A glutamine on one helix of a Cro/CI family transcriptional regulator from Gammaproteobacteria stood in the middle of this binding site, flanked by nonpolar side chains and ringed by arginines and glutamates. The binder was a nanobody, numbered here sequentially along its chain. All structures and binding outcomes were computed, not measured.

Target sequence: MNDIQRAIHIIGTNRLAKACRVKHPSVNKWGKAGRLPRTEWTGETRYAEVIEQLSEGRVTVKELLRLPHRPPR

Starting nanobody: EVQLVESGGGVVQPGGSLRLSCVASRITVGLNFMAWYRQTPGNQRDWLATIDSDGTTSYADSVKGRFTVSRDNAKNTVYLQMNSLRPEDTALYYCRDTLTGYWGQGTLVTVSS

Folding the sequences together gives this model.
Amino acid sequence: MNDIQRAIHIIGTNRLAKACRVKHPSVNKWGKAGRLPRTEWTGETRYAEVIEQLSEGRVTVKELLRLPHRPPR
Amino acid sequence: EVQLVESGGGVVQPGGSLRLSCVASRITVGLNFMAWYRQTPGNQRDWLATIDSDGTTSYADSVKGRFTVSRDNAKNTVYLQMNSLRPEDTALYYCRDTLTGYWGQGTLVTVSS
Repeated sequence: MNDIQRAIHIIGTNRLAKACRVKHPSVNKWGKAGRLPRTEWTGETRYAEVIEQLSEGRVTVKELLRLPHRPPR
Repeated sequence: EVQLVESGGGVVQPGGSLRLSCVASRITVGLNFMAWYRQTPGNQRDWLATIDSDGTTSYADSVKGRFTVSRDNAKNTVYLQMNSLRPEDTALYYCRDTLTGYWGQGTLVTVSS
């Protein structure tokens, strides 16, 4: 289970989608891809912060945004 | 432009209590994901507590059971009730609208004999 799937398990898809102001398919896509959108690295969005807060620190911003071998596009 | 103004900081003895307020403008606190952070010199701001739009609250382990986040939507204000304060709680306390990333100016809490 990747870090995002772990976060979805702790928080729930509906709650996470609502808090991030996105639709359920976006959250499911993050879980399937194992990563957040590239906007998290550009600073345009702050979904990693929402996840850390809703999971009460069980999944952290650092864990969610660690760079893969190749940066996300 | 969003403005967040924290107040209620001060000097208290260990074991004491304080209630912080965060008054918001140009956002509606009851529709947003509002959080409290704190910062000591030379360190990053640490997340403490969050209140979601539906009123659900979340807490960092370091403050769970001692701090309570709440809000008054009519006053567009978020509160942080801090009980059983310890010297390590000494910090500059900030409120944040998490999704937009806006910060307040902070209010200083000093816990000292």

In the starting model, that glutamine, Gln53, formed hydrogen bonds with the binder's Tyr37, Thr50 and Thr98. The binder's Arg96 and Lys64 paired with target Glu49 and Glu56, respectively. Each variant was compared with the template, the best design up to that point, and all edits were in the binder.

## Variant 1: L31K, S53V and T100A

Leu31 in CDR1 and Thr100 in CDR3 formed backbone hydrogen bonds to target Arg21 and Arg46, respectively, while Ser53 in CDR2 only grazed target Lys18. Together, L31K, S53V and T100A yielded a tighter predicted binder, which became the template.

Both backbone bonds survived, and Val53 found no lasting partner. The binder's Thr56 now rested against target Arg15, while its Thr50 drew back from target Gln53. These small shifts did not single out a cause.

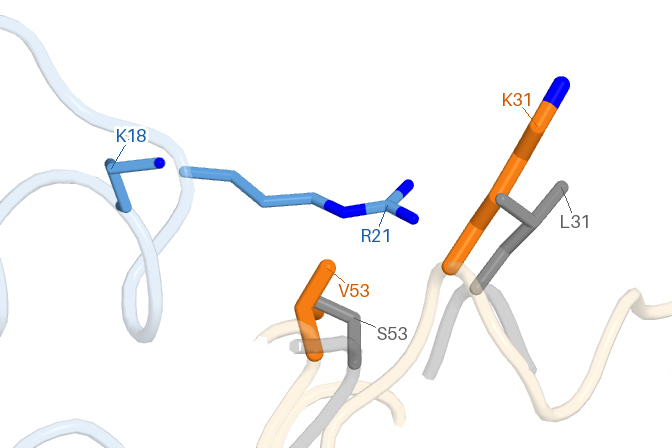
L31K and S53V near target Lys18 and Arg21, with old side chains in gray, new ones in orange and target residues in blue. In every panel, a dashed line is a polar contact in that particular model; only those that persist from model to model count as bonds in the text.

## Variant 2: K31L and L99S

Lys31 held target Arg21 through its backbone. Leu99 in CDR3 nestled among target Cys20, Arg21, Tyr47 and Val50, with a backbone bond to Arg46. In the model, K31L with L99S strongly disfavored binding.

Both positions kept their backbone bonds, but Ser99 made none of the leucine's side-chain contacts. A short, polar serine probably left this largely nonpolar patch uncovered.

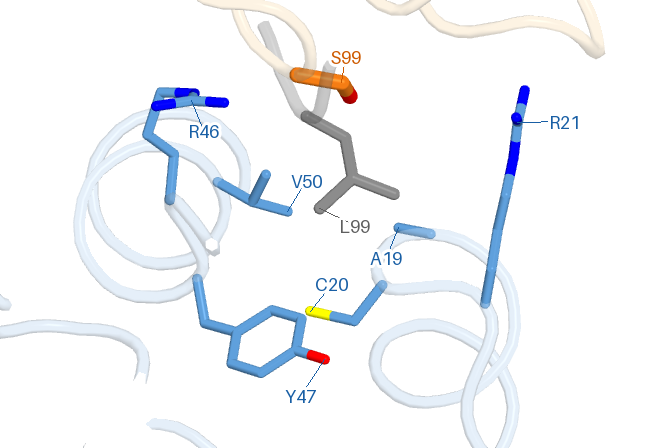
L99S among target Ala19, Cys20, Arg21, Arg46, Tyr47 and Val50.

## Variant 3: L99S

Here the same leucine, lodged against target Cys20, Arg21, Tyr47 and Val50, was replaced on its own. Carrying L99S, the binder was expected to attach far less firmly.

Again only the backbone bond to target Arg46 remained. This edit was therefore enough to account for the previous result, and the leucine's value appeared to lie in its hydrophobic side chain.

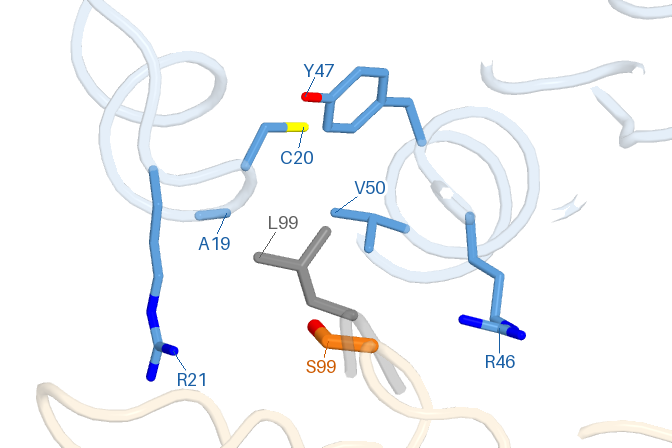
L99S beside target Cys20, Arg21, Tyr47 and Val50.

## Variant 4: K31L and S58Y

K31L restored the leucine next to target Arg21. S58Y replaced a CDR2 serine that hydrogen-bonded to the backbone of target Gln53 and touched Glu56. Predicted binding moved upward, and this variant became the template.

Tyr58 lay across target Gln53, Leu54 and Glu56 and hydrogen-bonded to Arg15, which also gained a salt bridge from the binder's Asp54. The binder's Thr50 settled back against target Gln53, while its Thr56 and Leu99 lost touch with Arg15 and Val50, respectively. A broad ring with a polar tip plausibly suited this mixed surface, although the tyrosine was not tested alone.

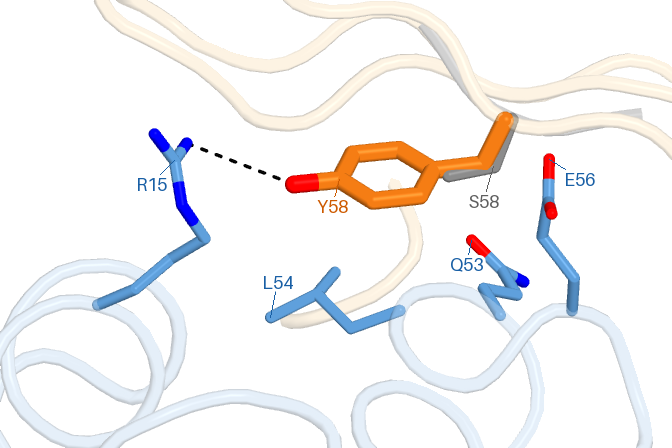
S58Y with target Arg15, Gln53, Leu54 and Glu56.

## Variant 5: L31V and G101D

Leu31 supplied the backbone bond to target Arg21, and Gly101 in CDR3 just brushed target Arg46. The L31V, G101D mutant was predicted to bind much less avidly than the template.

The model could not place it reliably, so no new contacts could be read. Glycine permits backbone shapes that aspartate resists, and CDR3 may have needed that freedom, but the valine could not be excluded.

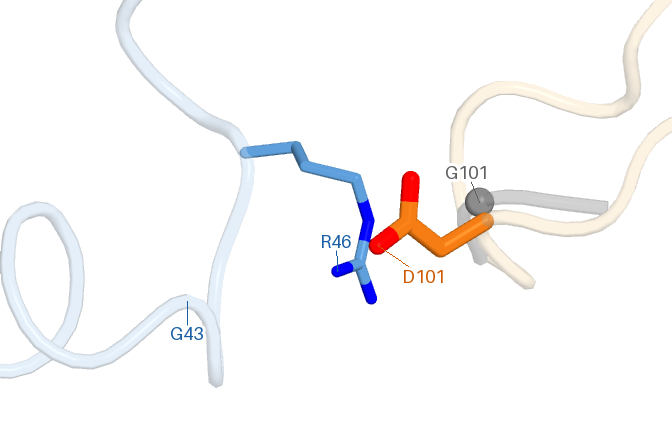
G101D near target Gly43 and Arg46, with the variant laid onto the template's pose.

## Variant 6: D54E, Y59R and L99G

In CDR2, Asp54 paired with target Arg15 and the backbone of Tyr59 bonded to target Glu56. Leu99 covered target Cys20, Arg21 and Tyr47. With D54E, Y59R and L99G, computed binding went down steeply.

Glu54 switched to target Lys18, and Arg59 kept the backbone bond. Gly99 retained only its bond to target Arg46, while the binder's Asn32 and Phe33 also lost contacts. Given the serine result, removing the leucine was the likeliest cause, though the other edits may have added to it.

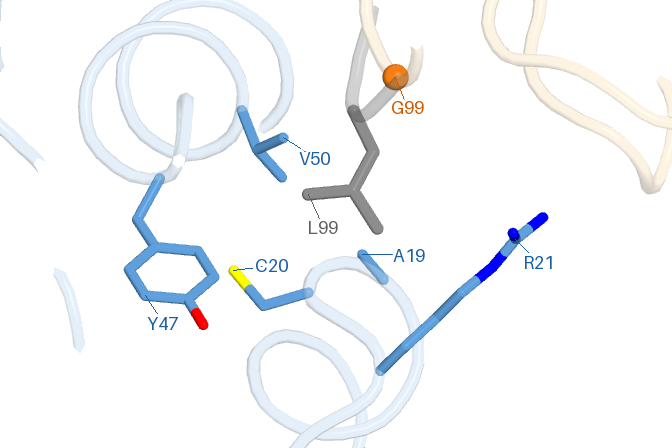
L99G facing target Ala19, Cys20, Arg21, Tyr47 and Val50.

## Variant 7: F33L, D52R and L99V

Phe33 in CDR1 leaned on target Val50, Gln53 and Leu54, Asp52 in CDR2 formed a salt bridge with target Arg15, and Leu99 occupied the patch around target Cys20. Applying F33L, D52R and L99V yielded a far looser predicted binder.

No dependable pose emerged. Arg52 would have set a positive charge against target Arg15, and valine may have been too short to stand in for Leu99. The edits' separate effects were unresolved.

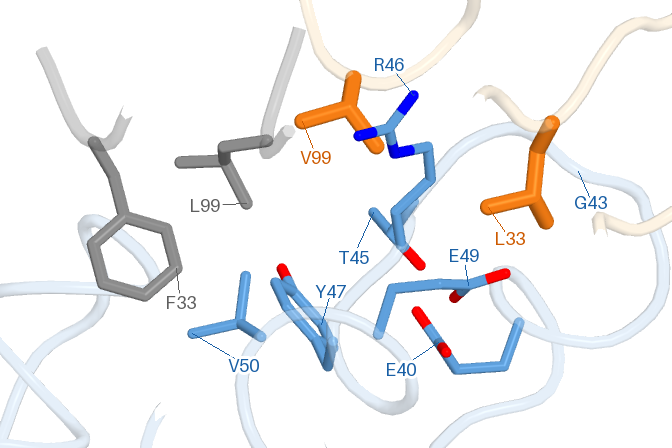
L99V and F33L with target Arg46, Tyr47, Glu49 and Val50.

## Variant 8: F33Y and Y58L

Phe33 and Tyr58 both touched target Gln53 and Leu54, with the former also reaching Val50 and the latter Arg15 and Glu56. F33Y with Y58L disfavored binding in the model.

Tyr33 exchanged the phenylalanine's contacts for target Ala19. Leu58 still met target Leu54 and Glu56 but could not hydrogen-bond to Arg15, and the binder's Asp54 lost its salt bridge there too. Either a hydroxyl added in nonpolar surroundings or one removed beside the arginine could have explained the decline.

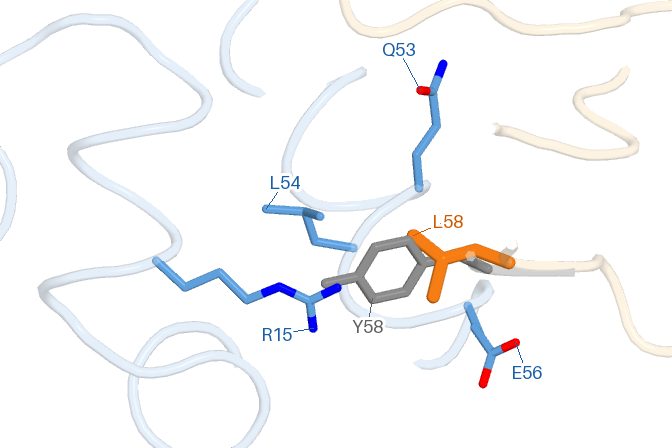
Y58L with target Arg15, Gln53, Leu54 and Glu56.

## Variant 9: D52H, Y58R and Y59E

Asp52 and Tyr58 both engaged target Arg15, and Tyr59 bonded through its backbone to target Glu56. Carrying D52H, Y58R and Y59E, the nanobody was predicted to hold on much less firmly.

Its position on the target was uncertain. Unfavorable charges offered a possible reason: the edits removed an acid from beside target Arg15, put a base near it, and brought a glutamate toward target Glu56.

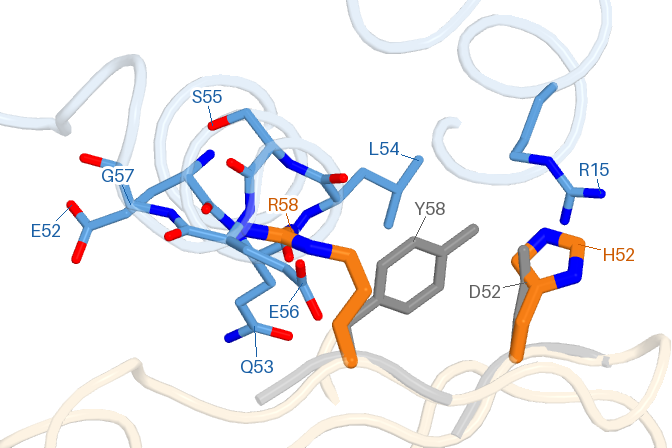
Y58R and D52H, laid onto the template's pose, near target Arg15, Gln53, Leu54 and Glu56.

## Variant 10: A100T

A100T restored the starting threonine in place of an alanine whose backbone bonded to target Arg46. The direction of predicted binding was downward.

The bond persisted, but neighboring Leu99 lost contact with target Tyr47. The branched side chain may have nudged CDR3 out of its best fit. This reversal also suggested that T100A had contributed to the first variant's gain.

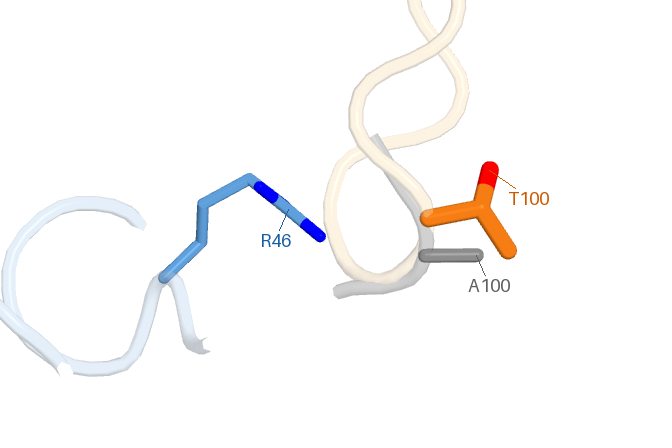
A100T beside target Arg46.

## Variant 11: A100E

A100E put an acid in place of the same alanine, next to target Arg46. The mutant was expected to bind far less avidly than the template.

Glu100 kept the backbone bond but formed no salt bridge with the arginine. The contacts did not explain so large a loss, although it fitted a preference for a small side chain here.

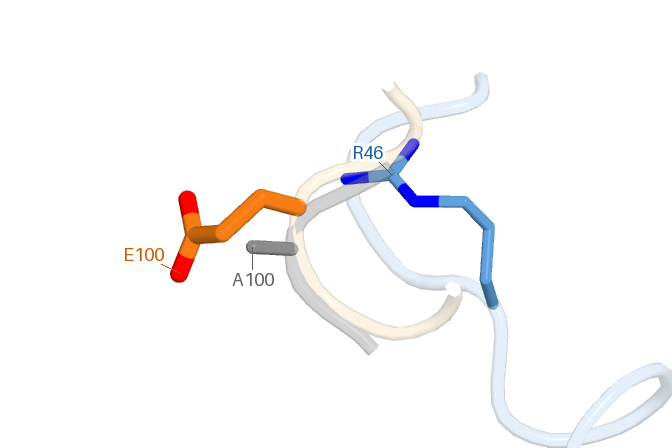
A100E beside target Arg46.

## Variant 12: D52W, R96H and T98K

Asp52 paired with target Arg15. In CDR3, Arg96 paired with target Glu49 despite lying close to Arg46, and Thr98 touched target Glu49 and hydrogen-bonded to Gln53. With D52W, R96H and T98K, modelled binding fell sharply.

No trustworthy complex was obtained. The edits removed the side chains behind both salt bridges and put a long lysine at the center of the site, any of which could have been disruptive.

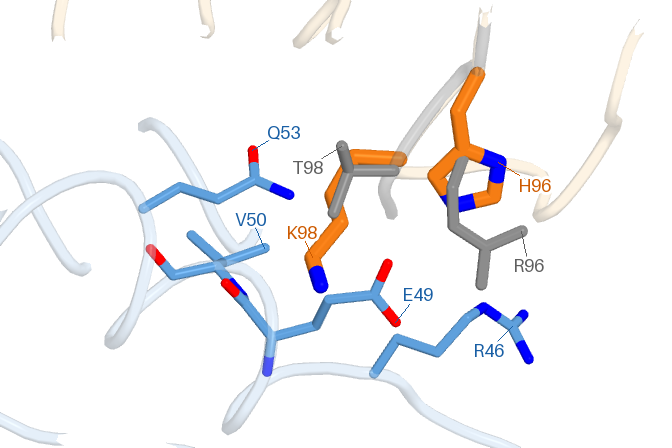
T98K and R96H, laid onto the template's pose, near target Arg46, Glu49, Val50 and Gln53.

## Variant 13: T57N and Y58N

Thr57 in CDR2 only skimmed target Glu56, whereas Tyr58 spanned target Arg15, Gln53, Leu54 and Glu56. T57N with Y58N gave a looser predicted binder.

Asn57 remained peripheral. Asn58 hydrogen-bonded to target Arg15 and the backbone of Leu54, but no longer covered Gln53, and the binder's Asp54 again lost its salt bridge. Hydrogen bonding apparently could not replace the ring, though the edit at position 57 may have shared in the loss.

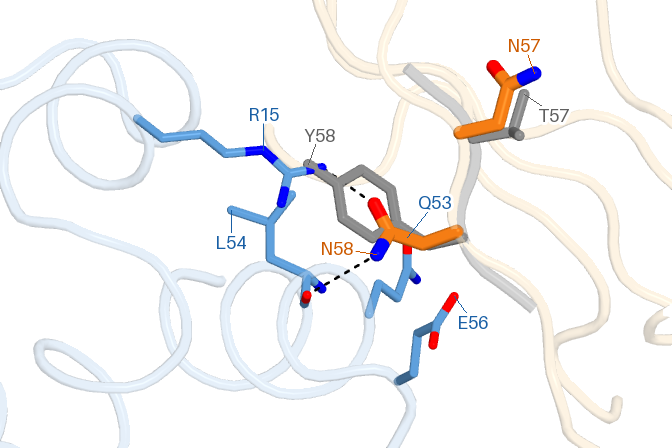
Y58N and T57N with target Arg15, Gln53, Leu54 and Glu56.

## Variant 14: F33L

F33L alone replaced the CDR1 ring that rested on target Val50, Gln53 and Leu54. The edit favored predicted binding, and the variant became the template.

Leu33 kept the nonpolar partners, target Val50 and Leu54, and gave up the polar Gln53. A smaller, more flexible hydrophobic side chain may have fitted this spot with less crowding. The result also pointed toward D52R or L99V as the source of the loss in variant 7.

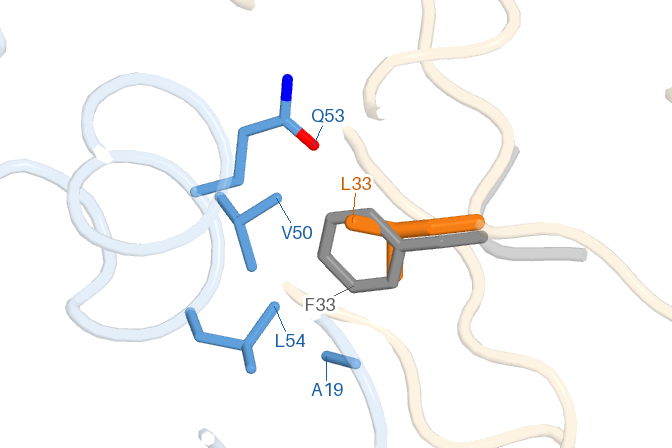
F33L among target Ala19, Val50, Gln53 and Leu54.

## Variant 15: T98W and A100N

Thr98 sat against target Glu49, Val50 and Gln53, hydrogen-bonding to the last, and Ala100 held target Arg46 by its backbone. With T98W and A100N, the binder was expected to attach far less firmly.

The model found no convincing placement. Tryptophan was probably too bulky for so central a position, and asparagine enlarged a residue where threonine and glutamate had already fared poorly.

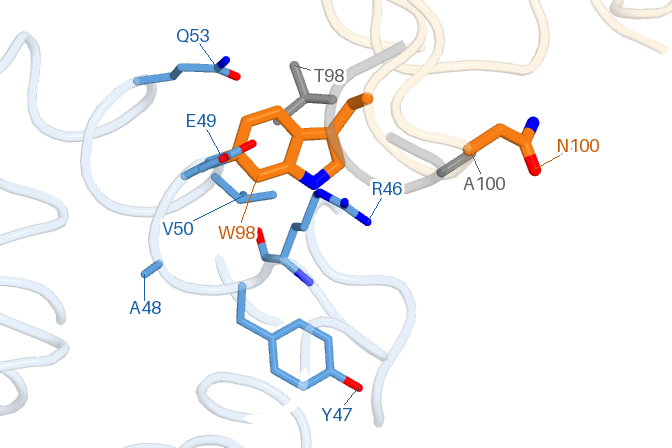
T98W and A100N, with target Arg46, Tyr47, Glu49, Val50 and Gln53.

## Variant 16: L31D and Y59T

Leu31 and Tyr59 made backbone hydrogen bonds to target Arg21 and Glu56, respectively. With L31D and Y59T, predicted binding stayed about level, and the template was retained.

Both bonds remained, and the binder's Arg96 drew closer to target Glu49. Asp31 formed no salt bridge with target Arg21. The main chain seemed to do the work at both positions.

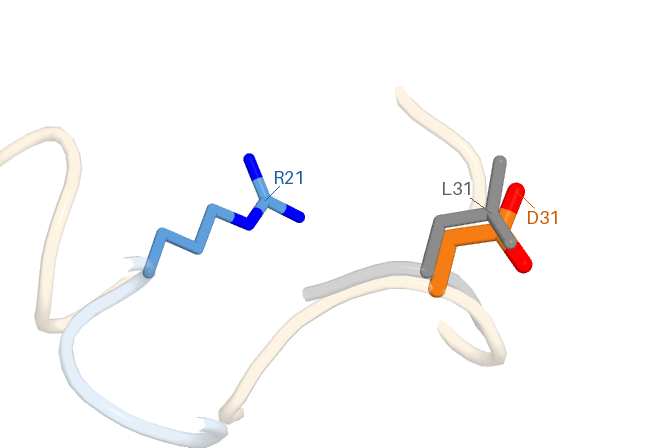
L31D beside target Arg21.

## The resulting design

The best design was variant 14, which carried F33L, S53V, S58Y and T100A. It was predicted to bind far better than the starting nanobody, with a confidently modelled interface.

Final sequence: EVQLVESGGGVVQPGGSLRLSCVASRITVGLNLMAWYRQTPGNQRDWLATIDVDGTTYYADSVKGRFTVSRDNAKNTVYLQMNSLRPEDTALYYCRDTLAGYWGQGTLVTVSS

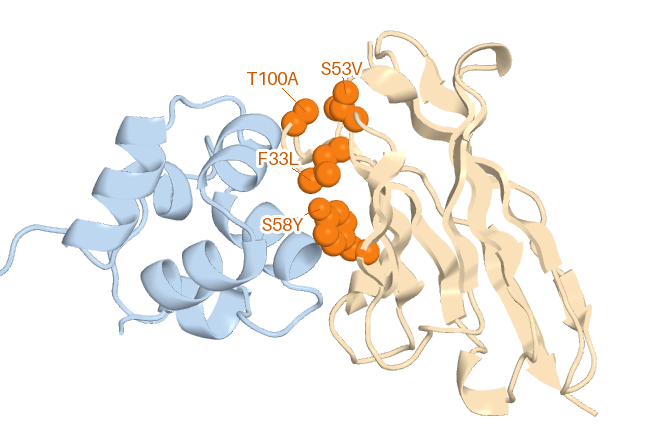
The final complex, with the target in pale blue, the binder in pale orange and side chains that differ from the start as orange spheres.

The predictions favored a binder that covered the nonpolar surfaces around target Gln53 with well-sized side chains. Leucine at binder position 99 was the clearest requirement, lying against target Cys20, Arg21 and Tyr47. Leucine also outperformed phenylalanine at 33, over target Val50 and Leu54, and alanine was the best residue tried at 100. Tyrosine appeared to suit 58, providing both a ring and a hydrogen bond to target Arg15, although it was never changed alone.

The favored designs also kept Asp52 and Asp54 facing target Arg15, Arg96 paired with target Glu49, and a compact Thr98 bonded to target Gln53, with evidence only from combined edits. Binder positions 31 and 59 acted through the backbone and allowed more variety. The changes to avoid were shrinking Leu99 and enlarging Ala100 and, less certainly, adding bulk at 98, replacing Gly101 or bringing positive charge toward target Arg15.